# Reading a Minibinder Against a Cellulose-Binding Family II Protein

## The surface to be covered

We begin with the surface. The target is a cellulose-binding family II protein, and the patch covered here has three parts: a greasy helix near the start of the chain with the loop that follows it, a strand region rich in aromatic side chains, and loops carrying acidic residues. The binder is a small protein of three helices. Everything described here, shapes and effects alike, came from computer prediction rather than measurement, and real binding may differ.

Target sequence: MPSLASSTALLALAASSFALTPSSPRSDLDGSVWASLSNTPSARSVGPQQRNRPFKRQSGWNPPSDLSGPLEEVWDHYEKGKFDNKNWGFDQIMANNGSLNICVRWDSTAKVTAAQRTKIASAYQAQYQKWFKWLYSYDGFPYSHVDVNVVAYAAKDASLVEGPTDGIEVYTTYKDPDGAPACAVECERSAHLDGDFGGCEGRHFDHSLWLTDGLEGGFGYDWGQQVGREYMMNNLDSETIHILPHEMGHTFGLDDFYDWQPTGQKKFIMLAGSSVEITDFDGWMYRNWWYELAKTRGYN

Starting binder sequence: LEDMTNEELIELLQKYYEQLDAAEATGDNSYENRFKIFRIKIKIYKVLQQLRKNYRAAGIFNEEYEIINRLMLKYI

A model of the two together, with the target as the first chain:
């Protein structure tokens, strides 16, 4: 019975993949599990300056005492070889002297106007600043501001990138192995960790914002982030584009928490579906990465 | 994927999970293999997304539908 064999196979996949996330019943599973949370105030998303922390430079590991236990649980949970990766977002910022250069992978049949590209760049920058505020003046982080610069678009056809393209490269001939548009590999930092961009005719890029038609979720790692093109475009003017900061956390080494959660932490953006805001717990996880990585790399 | 039956989609899903397991088992931490792993995960997500669309269109909200949604949670 084909349908019985299919049901058995699906149950087996679920058994090996079950998340340990203590999910409340969710009434909306159509790829917008956060949509109902976008209007929920976060009592714990006050930022570093709002928690009675001075704005002055801080050194050493000094999280709030109520977070130190669960922060230690998270740190001890990470893979031991995580620092073997030399392309975390921290490494990218340090290698590019306090900036990030971004390729927009326009994996879409839709056109994107110059005005829309300006909004994409502004929205992407704004979402990143929600993370970067946790680094400014923290533990020898050497930059008072991190600029996020869109330097290129990759599209299947140049006609999709409408209007003036001054200040960006447009790539139409590079593809990833699955045929999706990509920027020039000669300009990609991950292919040139020695810093030799001699084959790059344009500007190098550090990672990509990959915008894909029909995608309802997201992905993130050191290569950048992928989100739905429709989702991004429908939220260009929104205060929160919460899938995007979640995936940005992965670019800087933060984990997902669907298999386990630290003691007492129920609502934070890296726990998918639990918060639309980067909470203080997320911010201190982010700081923990900088604190340990910077010592290991000699960045501070 | 729209032209495939749910049975065909589940078989494809199993194939991609096998490819994912194989790629992860190599222990290769190169950027190339890490990106390959994420490309396989994207394919898995697209199959799950199509399955969810098909179940909704048929009005089927059973245990299998719940499993599909739980698997998709790993990609939000």
């Amino acid at each position: 019975m084909p349908s019985l064999a299919s049901s058995t196979a699906l149950l087996a996949l679920a058994a090996s993949s079950f998340a340990l996330t203590p999910s409340s019943p969710r009434s909306d599973l159509d790829g917008s599990v956060w949509a109902s949370l976008s209007n929920t105030p976060s009592a714990r998303s006050v930022g570093p300056q709002q928690r009675n922390r001075p704005f002055k430079r801080q050194s050493g590991w000094n999280p709030p005492s109520d977070l130190s236990g669960p922060l230690e649980e998270v740190w001890d949970h990470y893979e031991k070889g995580k620092f073997d990766n030399k392309n975390w977002g921290f490494d990218q910022i340090m290698a590019n002297n306090g900036s990030l250069n971004i390729c927009v992978r326009w994996d879409s049949t839709a056109k994107v106007t110059a005005a829309q590209r300006t909004k994409i760049a502004s929205a992407y920058q704004a979402q990143y600043q929600k993370w970067f505020k946790w680094l400014y003046s923290y533990d020898g982080f050497p930059y008072s501001h991190v600029d996020v610069n869109v330097v290129a678009y990759a599209a299947k056809d140049a006609s999709l990138v409408e209007g003036p393209t001054d200040g960006i490269e447009v790539y139409t001939t590079y593809k990833d192995p699955d045929g999706a548009p990509a920027c020039a590999v000669e300009c990609e930092r991950s292919a040139h960790l020695d810093g030799d961009f001699g084959g790059c005719e344009g500007r190098h890029f550090d990672h990509s914002l990959w915008l894909t038609d029909g995608l309802e979720g997201g992905f993130g790692y050191d290569w950048g982030q992928q989100v739905g093109r429709e989702y991004m475009m429908n939220n260009l003017d929104s205060e929160t584009i919460h899938i995007l900061p979640h995936e940005m956390g992965h670019t800087f080494g933060l984990d997902d928490f669907y298999d386990w959660q630290p003691t007492g932490q129920k609502k934070f953006i890296m726990l998918a579906g639990s918060s639309v805001e980067i909470t203080d717990f997320d911010g201190w996880m982010y700081r923990n990465w900088w604190y340990e990585l910077a010592k290991t790399r000699g960045y501070n | 994927l729209e032209d495939m039956t749910n049975e065909e989609l589940i078989e494809l899903l199993q194939k991609y999970y096998e490819q994912l397991d194989a790629a992860e088992a190599t222990g290769d931490n190169s950027y190339e293999n890490r990106f390959k792993i994420f490309r396989i995960k994207i394919k898995i997500y697209k199959v799950l997304q199509q399955l969810r669309k098909n179940y909704r269109a048929a009005g089927i909200f059973n245990e299998e539908y719940e499993i599909i949604n739980r698997l998709m949670l790993k990609y939000i």

In the starting model, the binder's first and third helices lay along the target's Leu10 and Leu13. Its middle helix crossed the target's Trp210, Phe219 and Trp223, and placed basic residues near the target's Asp178, Asp222 and Glu216. Each variant below was compared with the best design so far, the parent sequence.

## The middle helix, from acidic loop to aromatic patch

The first variant changed one residue near the end of the binder's middle helix, Arg52→Phe. With this swap in place, the binder was predicted to underperform the parent sequence by a wide margin, so the parent stayed as it was. Arg52 had formed a salt bridge with the target's Glu216 and a hydrogen bond to the backbone of Asp30. Phe52 had no reliably modelled contacts. Phenylalanine carries no charge to pair with Glu216, which probably accounts for much of the loss.

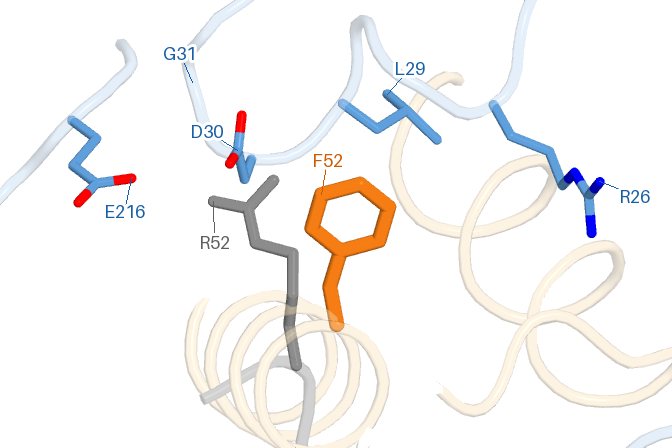
Close-up of Arg52→Phe, with the old side chain in gray, the new one in orange, and the target's Arg26, Leu29, Asp30, Gly31 and Glu216 in blue. Throughout, dashed lines are the polar contacts of just the one model drawn; the text follows the consensus of the predictions, so the two can differ.

Next came a swap at the centre of the same helix, Phe38→His. This variant was annotated as affinity-enhancing, a computed gain, and histidine entered the parent sequence. Phe38 had rested against the target's Tyr221 and Trp223. His38 kept Trp223, gave up Tyr221, and met Trp210 and Phe219, with a hydrogen bond to Gln226. Histidine is both aromatic and polar, so it could plausibly serve the aromatic neighbours and the glutamine together.

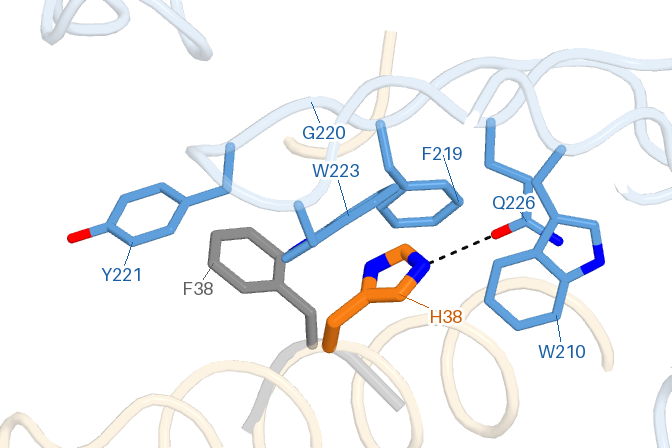
Close-up of Phe38→His, with the target's Trp210, Phe219, Gly220, Tyr221, Trp223 and Gln226 drawn.

The following variant joined two swaps: Arg52→Ile in the middle helix and Met72→Ile in the third. Under this variant, interaction with the target was predicted to be disfavoured, and neither swap was kept. Arg52's salt bridge with Glu216 vanished, and Ile52 only grazed Asp30. The binder's Gln49 also lost its contacts with Glu216. Met72 had no steady contact before, and Ile72 had little more than a brush with Gly31. Loss of the charge at position 52 is a likely cause, though the pairing leaves some doubt.

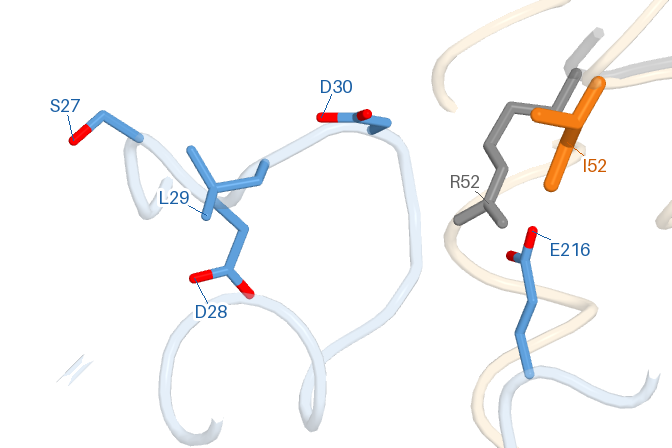
Close-up of Arg52→Ile, with the target's Ser27, Asp28, Leu29, Asp30 and Glu216 drawn.

## The third helix and the end of the chain

We then moved to the start of the third helix, with Glu63→Asp. The binder appeared, by prediction, to match the parent sequence, which was left unchanged. Glu63 had made only marginal contact with the target's Leu11, and Asp63 made none that lasted. The swap kept the negative charge and shortened the side chain, so a small effect is unsurprising at a place that touched so little.

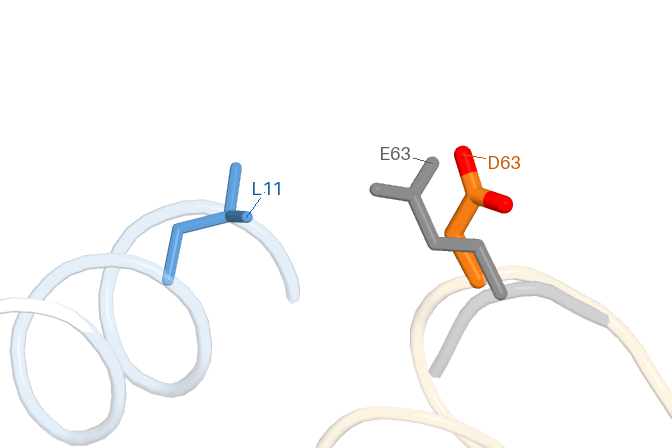
Close-up of Glu63→Asp, with the target's Leu11 drawn.

Another pair followed: Tyr17→Lys in the first helix and Ile76→Gln at the very end of the chain. The variant was annotated as affinity-enhancing, again a prediction, and both swaps were carried forward. Tyr17 had leaned on the target's Leu13, whereas Lys17 met Phe18. Ile76 had touched Leu29 and Trp34, whereas Gln76 settled against Gly217 and Gly218. Some contacts elsewhere disappeared, including a hydrogen bond between the binder's Glu64 and the target's Ser7. The contacts do not explain the gain, and nothing here separates the two swaps.

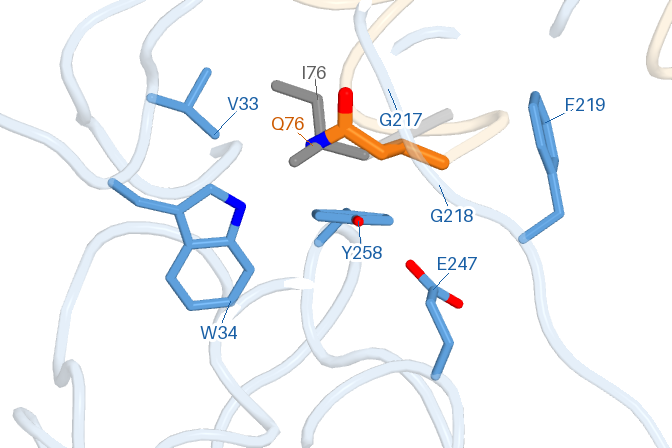
Close-up of Ile76→Gln, with the target's Val33, Trp34, Gly217, Gly218, Phe219, Glu247 and Tyr258 drawn.

Glu63→Asp was then tried again, now in the updated parent sequence. Under this variant, interaction with the target was predicted to be essentially unaffected, and glutamate stayed. Neither Glu63 nor Asp63 held a steady contact with the target. Nearby, the binder's Asn69 gained a contact with Asp30, while Gln76 lost one with Gly217. With position 63 itself out of reach, a conservative swap there probably had little to act on.

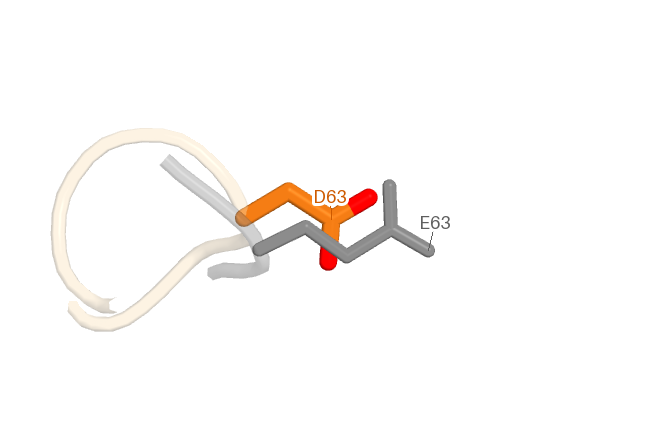
Close-up of Glu63→Asp in the updated parent sequence, with no target residue near enough to be drawn.

## The strand face beneath the middle helix

Back in the middle helix, one residue facing the target's strands was changed, Ile42→Val. With this swap in place, the binder was predicted to outbind the parent sequence, and valine was carried forward. Ile42 had touched the target's Phe219 and Gln226, and Val42 kept only Phe219. Elsewhere, the binder's Glu64 regained its hydrogen bond with Ser7, and Gln76 formed one to the backbone of Gly218. Valine is slightly smaller yet still greasy, so it may simply have fitted better beside Phe219, although its own contacts had shrunk.

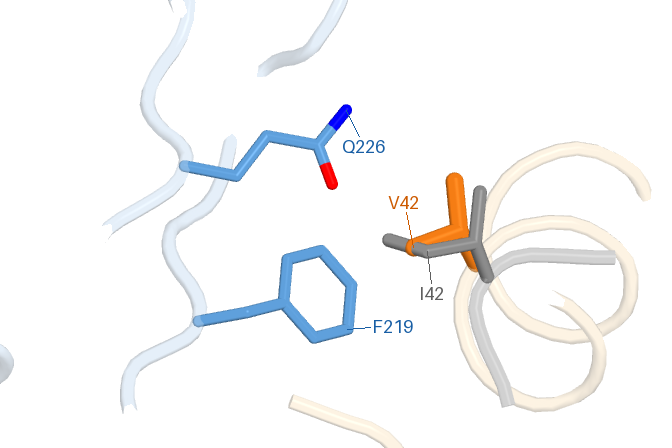
Close-up of Ile42→Val, with the target's Phe219 and Gln226 drawn.

## Two helices against the target's greasy helix

The next variant paired Leu13→Phe in the first helix with Leu71→Val in the third. It was annotated as affinity-preserving, so the model expected no real change, and the parent sequence stood. Phe13 still met the target's own Leu13, as the binder's leucine had. Leu71 had touched Phe18, while Val71 reached Leu13 and Ser17. All of these side chains are nonpolar, which may be why one set of greasy contacts could stand in for another.

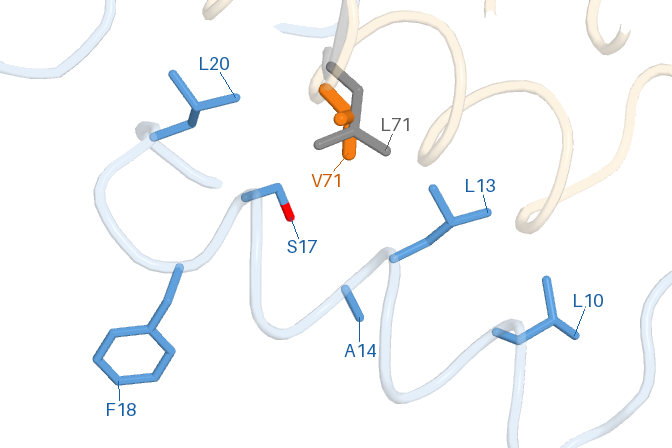
Close-up of Leu71→Val, with the target's Leu10, Leu13, Ala14, Ser17, Phe18 and Leu20 drawn.

A single swap in the third helix came next, Glu64→Asp. Interaction with the target was predicted to be unaffected, and glutamate was retained for the time being. Glu64 had touched Pro2, Ser7 and Leu10, with a hydrogen bond to Ser7. Asp64 lost Pro2 but kept the rest, including that hydrogen bond. The shorter acid could apparently still do the main polar job.

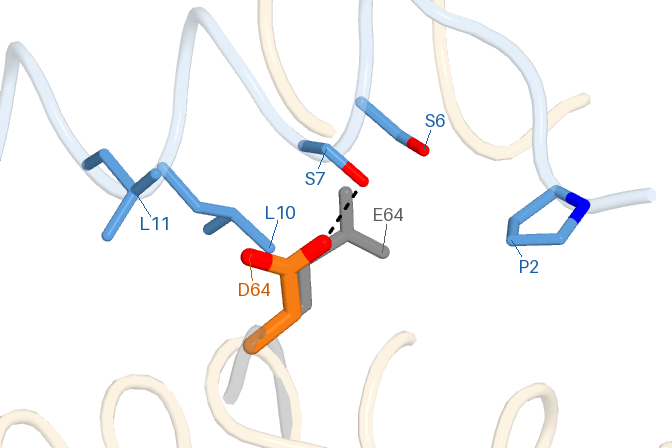
Close-up of Glu64→Asp, with the target's Pro2, Ser6, Ser7, Leu10 and Leu11 drawn.

The same Glu64→Asp was then combined with Leu13→Ala in the first helix. The binder was predicted to outbind the parent sequence, and both swaps were adopted. Ala13 still met the target's Leu13. Asp64 now made hydrogen bonds to both the side chain and the backbone of Ser7. The binder's Lys17 gained contacts with Ala12 and Ala14, plus a hydrogen bond to the backbone of Ala14. Since Glu64→Asp alone had changed little, the gain seems to have needed the alanine, whose small size may have given its neighbours room. Leu13→Ala was never tested by itself.

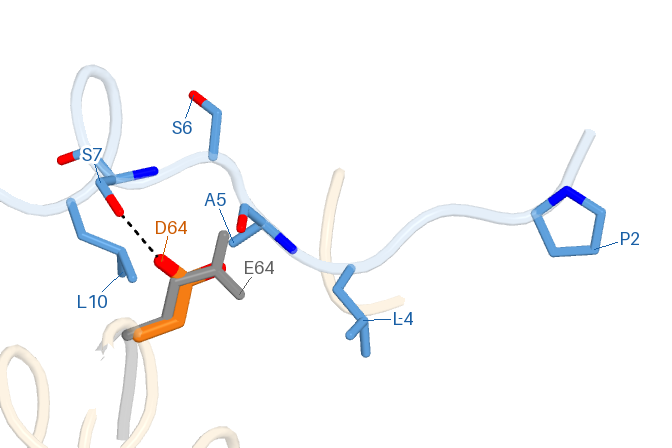
Close-up of Glu64→Asp in the variant that also carried Leu13→Ala, with the target's Pro2, Leu4, Ala5, Ser6, Ser7 and Leu10 drawn.

## The middle helix among acids and tryptophans

In the middle helix, Arg39→Leu was tried. The variant was annotated as affinity-preserving, a computed tie, and arginine remained. Arg39 had formed a salt bridge with the target's Asp178 and touched Pro177. Leu39 lost the charge pairing, held on to Pro177 and gained Trp210. Greasy contact with the tryptophan may have offset the missing charge.

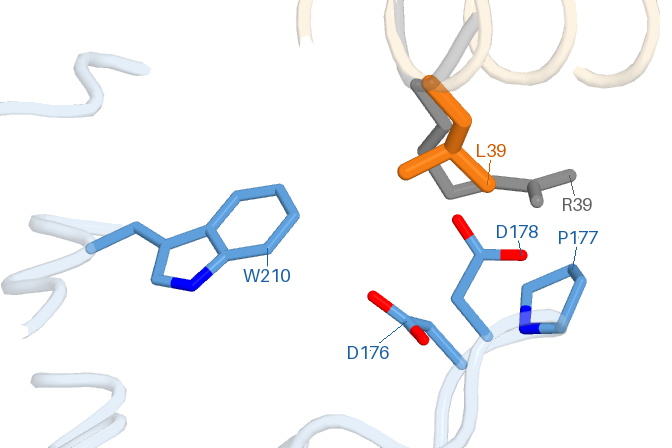
Close-up of Arg39→Leu, with the target's Asp176, Pro177, Asp178 and Trp210 drawn.

Two swaps then arrived together: Asp21→Gly in the first helix and Phe35→Trp in the middle one. Under this variant, interaction with the target was predicted to be strongly disfavoured, and the parent sequence was kept. Asp21 had a hydrogen bond with Ser16, and Gly21, with no side chain to offer, had no steady contact. Trp35 met the same Trp210 and Trp223 as Phe35 had. Lys17 also lost its contacts with Ala12 and Ala14. The lost polar contact may have contributed, but the larger ring at position 35 cannot be excluded.

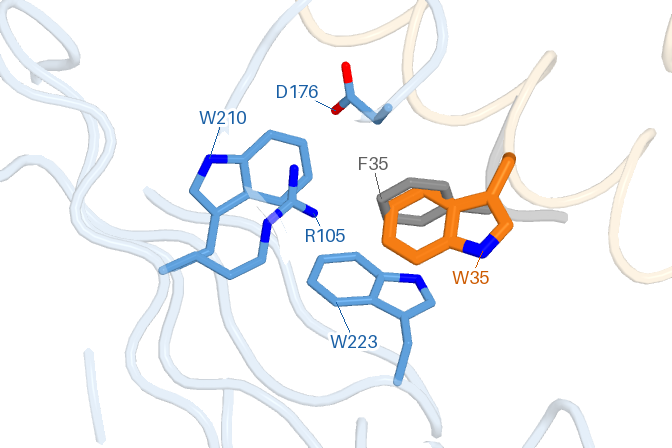
Close-up of Phe35→Trp, with the target's Arg105, Asp176, Trp210 and Trp223 drawn.

Another pair followed, Tyr31→Leu in the middle helix and Glu66→Phe in the third. The binder was predicted to underperform the parent sequence by a large margin, and neither swap was kept. Tyr31 had a hydrogen bond with Glu188 and touched Ser190, Asp222 and Trp223, of which Leu31 kept only Ser190. Glu66 had a salt bridge with the target's Arg26, and Phe66 came no closer than a glancing approach to Asp30. The whole binder also shifted in the model. Two polar partnerships were lost at once, a probable cause that cannot be divided between the swaps.

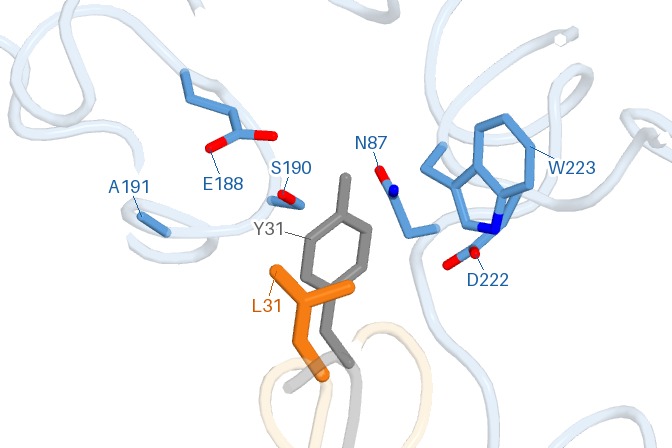
Close-up of Tyr31→Leu, with the target's Asn87, Glu188, Ser190, Ala191, Asp222 and Trp223 drawn.

## The loop before the third helix

Here one loop residue was changed, Ile60→Val. The variant was annotated as affinity-preserving, with binding expected to stay about the same, and isoleucine stayed. Ile60 had touched the target's Leu4, and the slightly smaller Val60 had no steady contact. That single greasy contact probably contributed little.

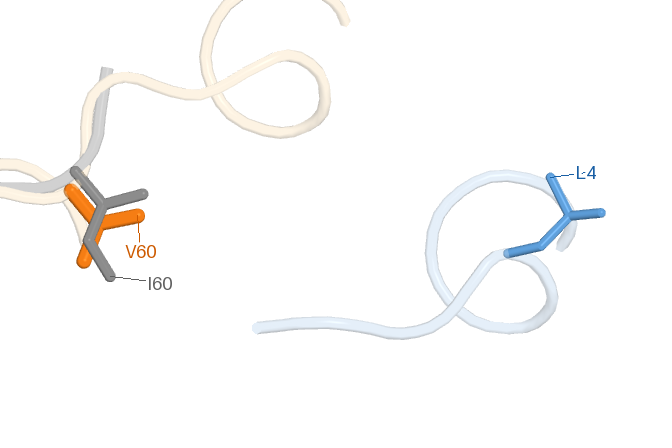
Close-up of Ile60→Val, with the target's Leu4 drawn.

## The whole interface, and what this target wants

The best design overall was therefore the parent sequence that carried Phe38→His, Tyr17→Lys, Ile76→Gln, Ile42→Val, Leu13→Ala and Glu64→Asp. It was predicted to bind far better than the starting design.

Best binder sequence: LEDMTNEELIELAQKYKEQLDAAEATGDNSYENRFKIHRIKVKIYKVLQQLRKNYRAAGIFNEDYEIINRLMLKYQ

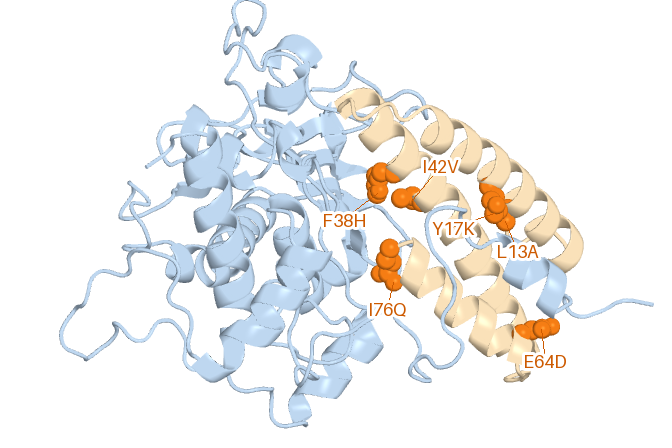
The whole complex, with the target in pale blue, the binder in pale orange, and the side chains that differ from the starting design as orange spheres.

What did this target want from a binder? Beside its acidic loop, the predictions favoured a positive charge at position 52, facing Glu216. Both greasy replacements there scored worse, one of them alongside a second swap. Position 39 was more forgiving, since leucine did about as well as arginine near Asp178 and Trp210.

Over the aromatic patch, the predictions favoured histidine at 38, which could meet both the rings and Gln226, and a compact greasy valine at 42 beside Phe219. They also favoured keeping Tyr31 and Glu66 as a pair, and likewise Asp21 and Phe35. Which member of each pair mattered more remains open.

Along the greasy helix, a short acid at 64 kept its bond with Ser7, and alanine at 13 did well in its company. Phenylalanine at 13, tried with valine at 71, brought no gain. Lysine at 17 and glutamine at 76 were favoured together, with credit unassigned. Positions 60 and 63 tolerated conservative swaps, so they looked like poor places to seek improvement.

The main thing to avoid, on these predictions, was giving up a charged or polar partner for bulk or grease without a new contact to repay it.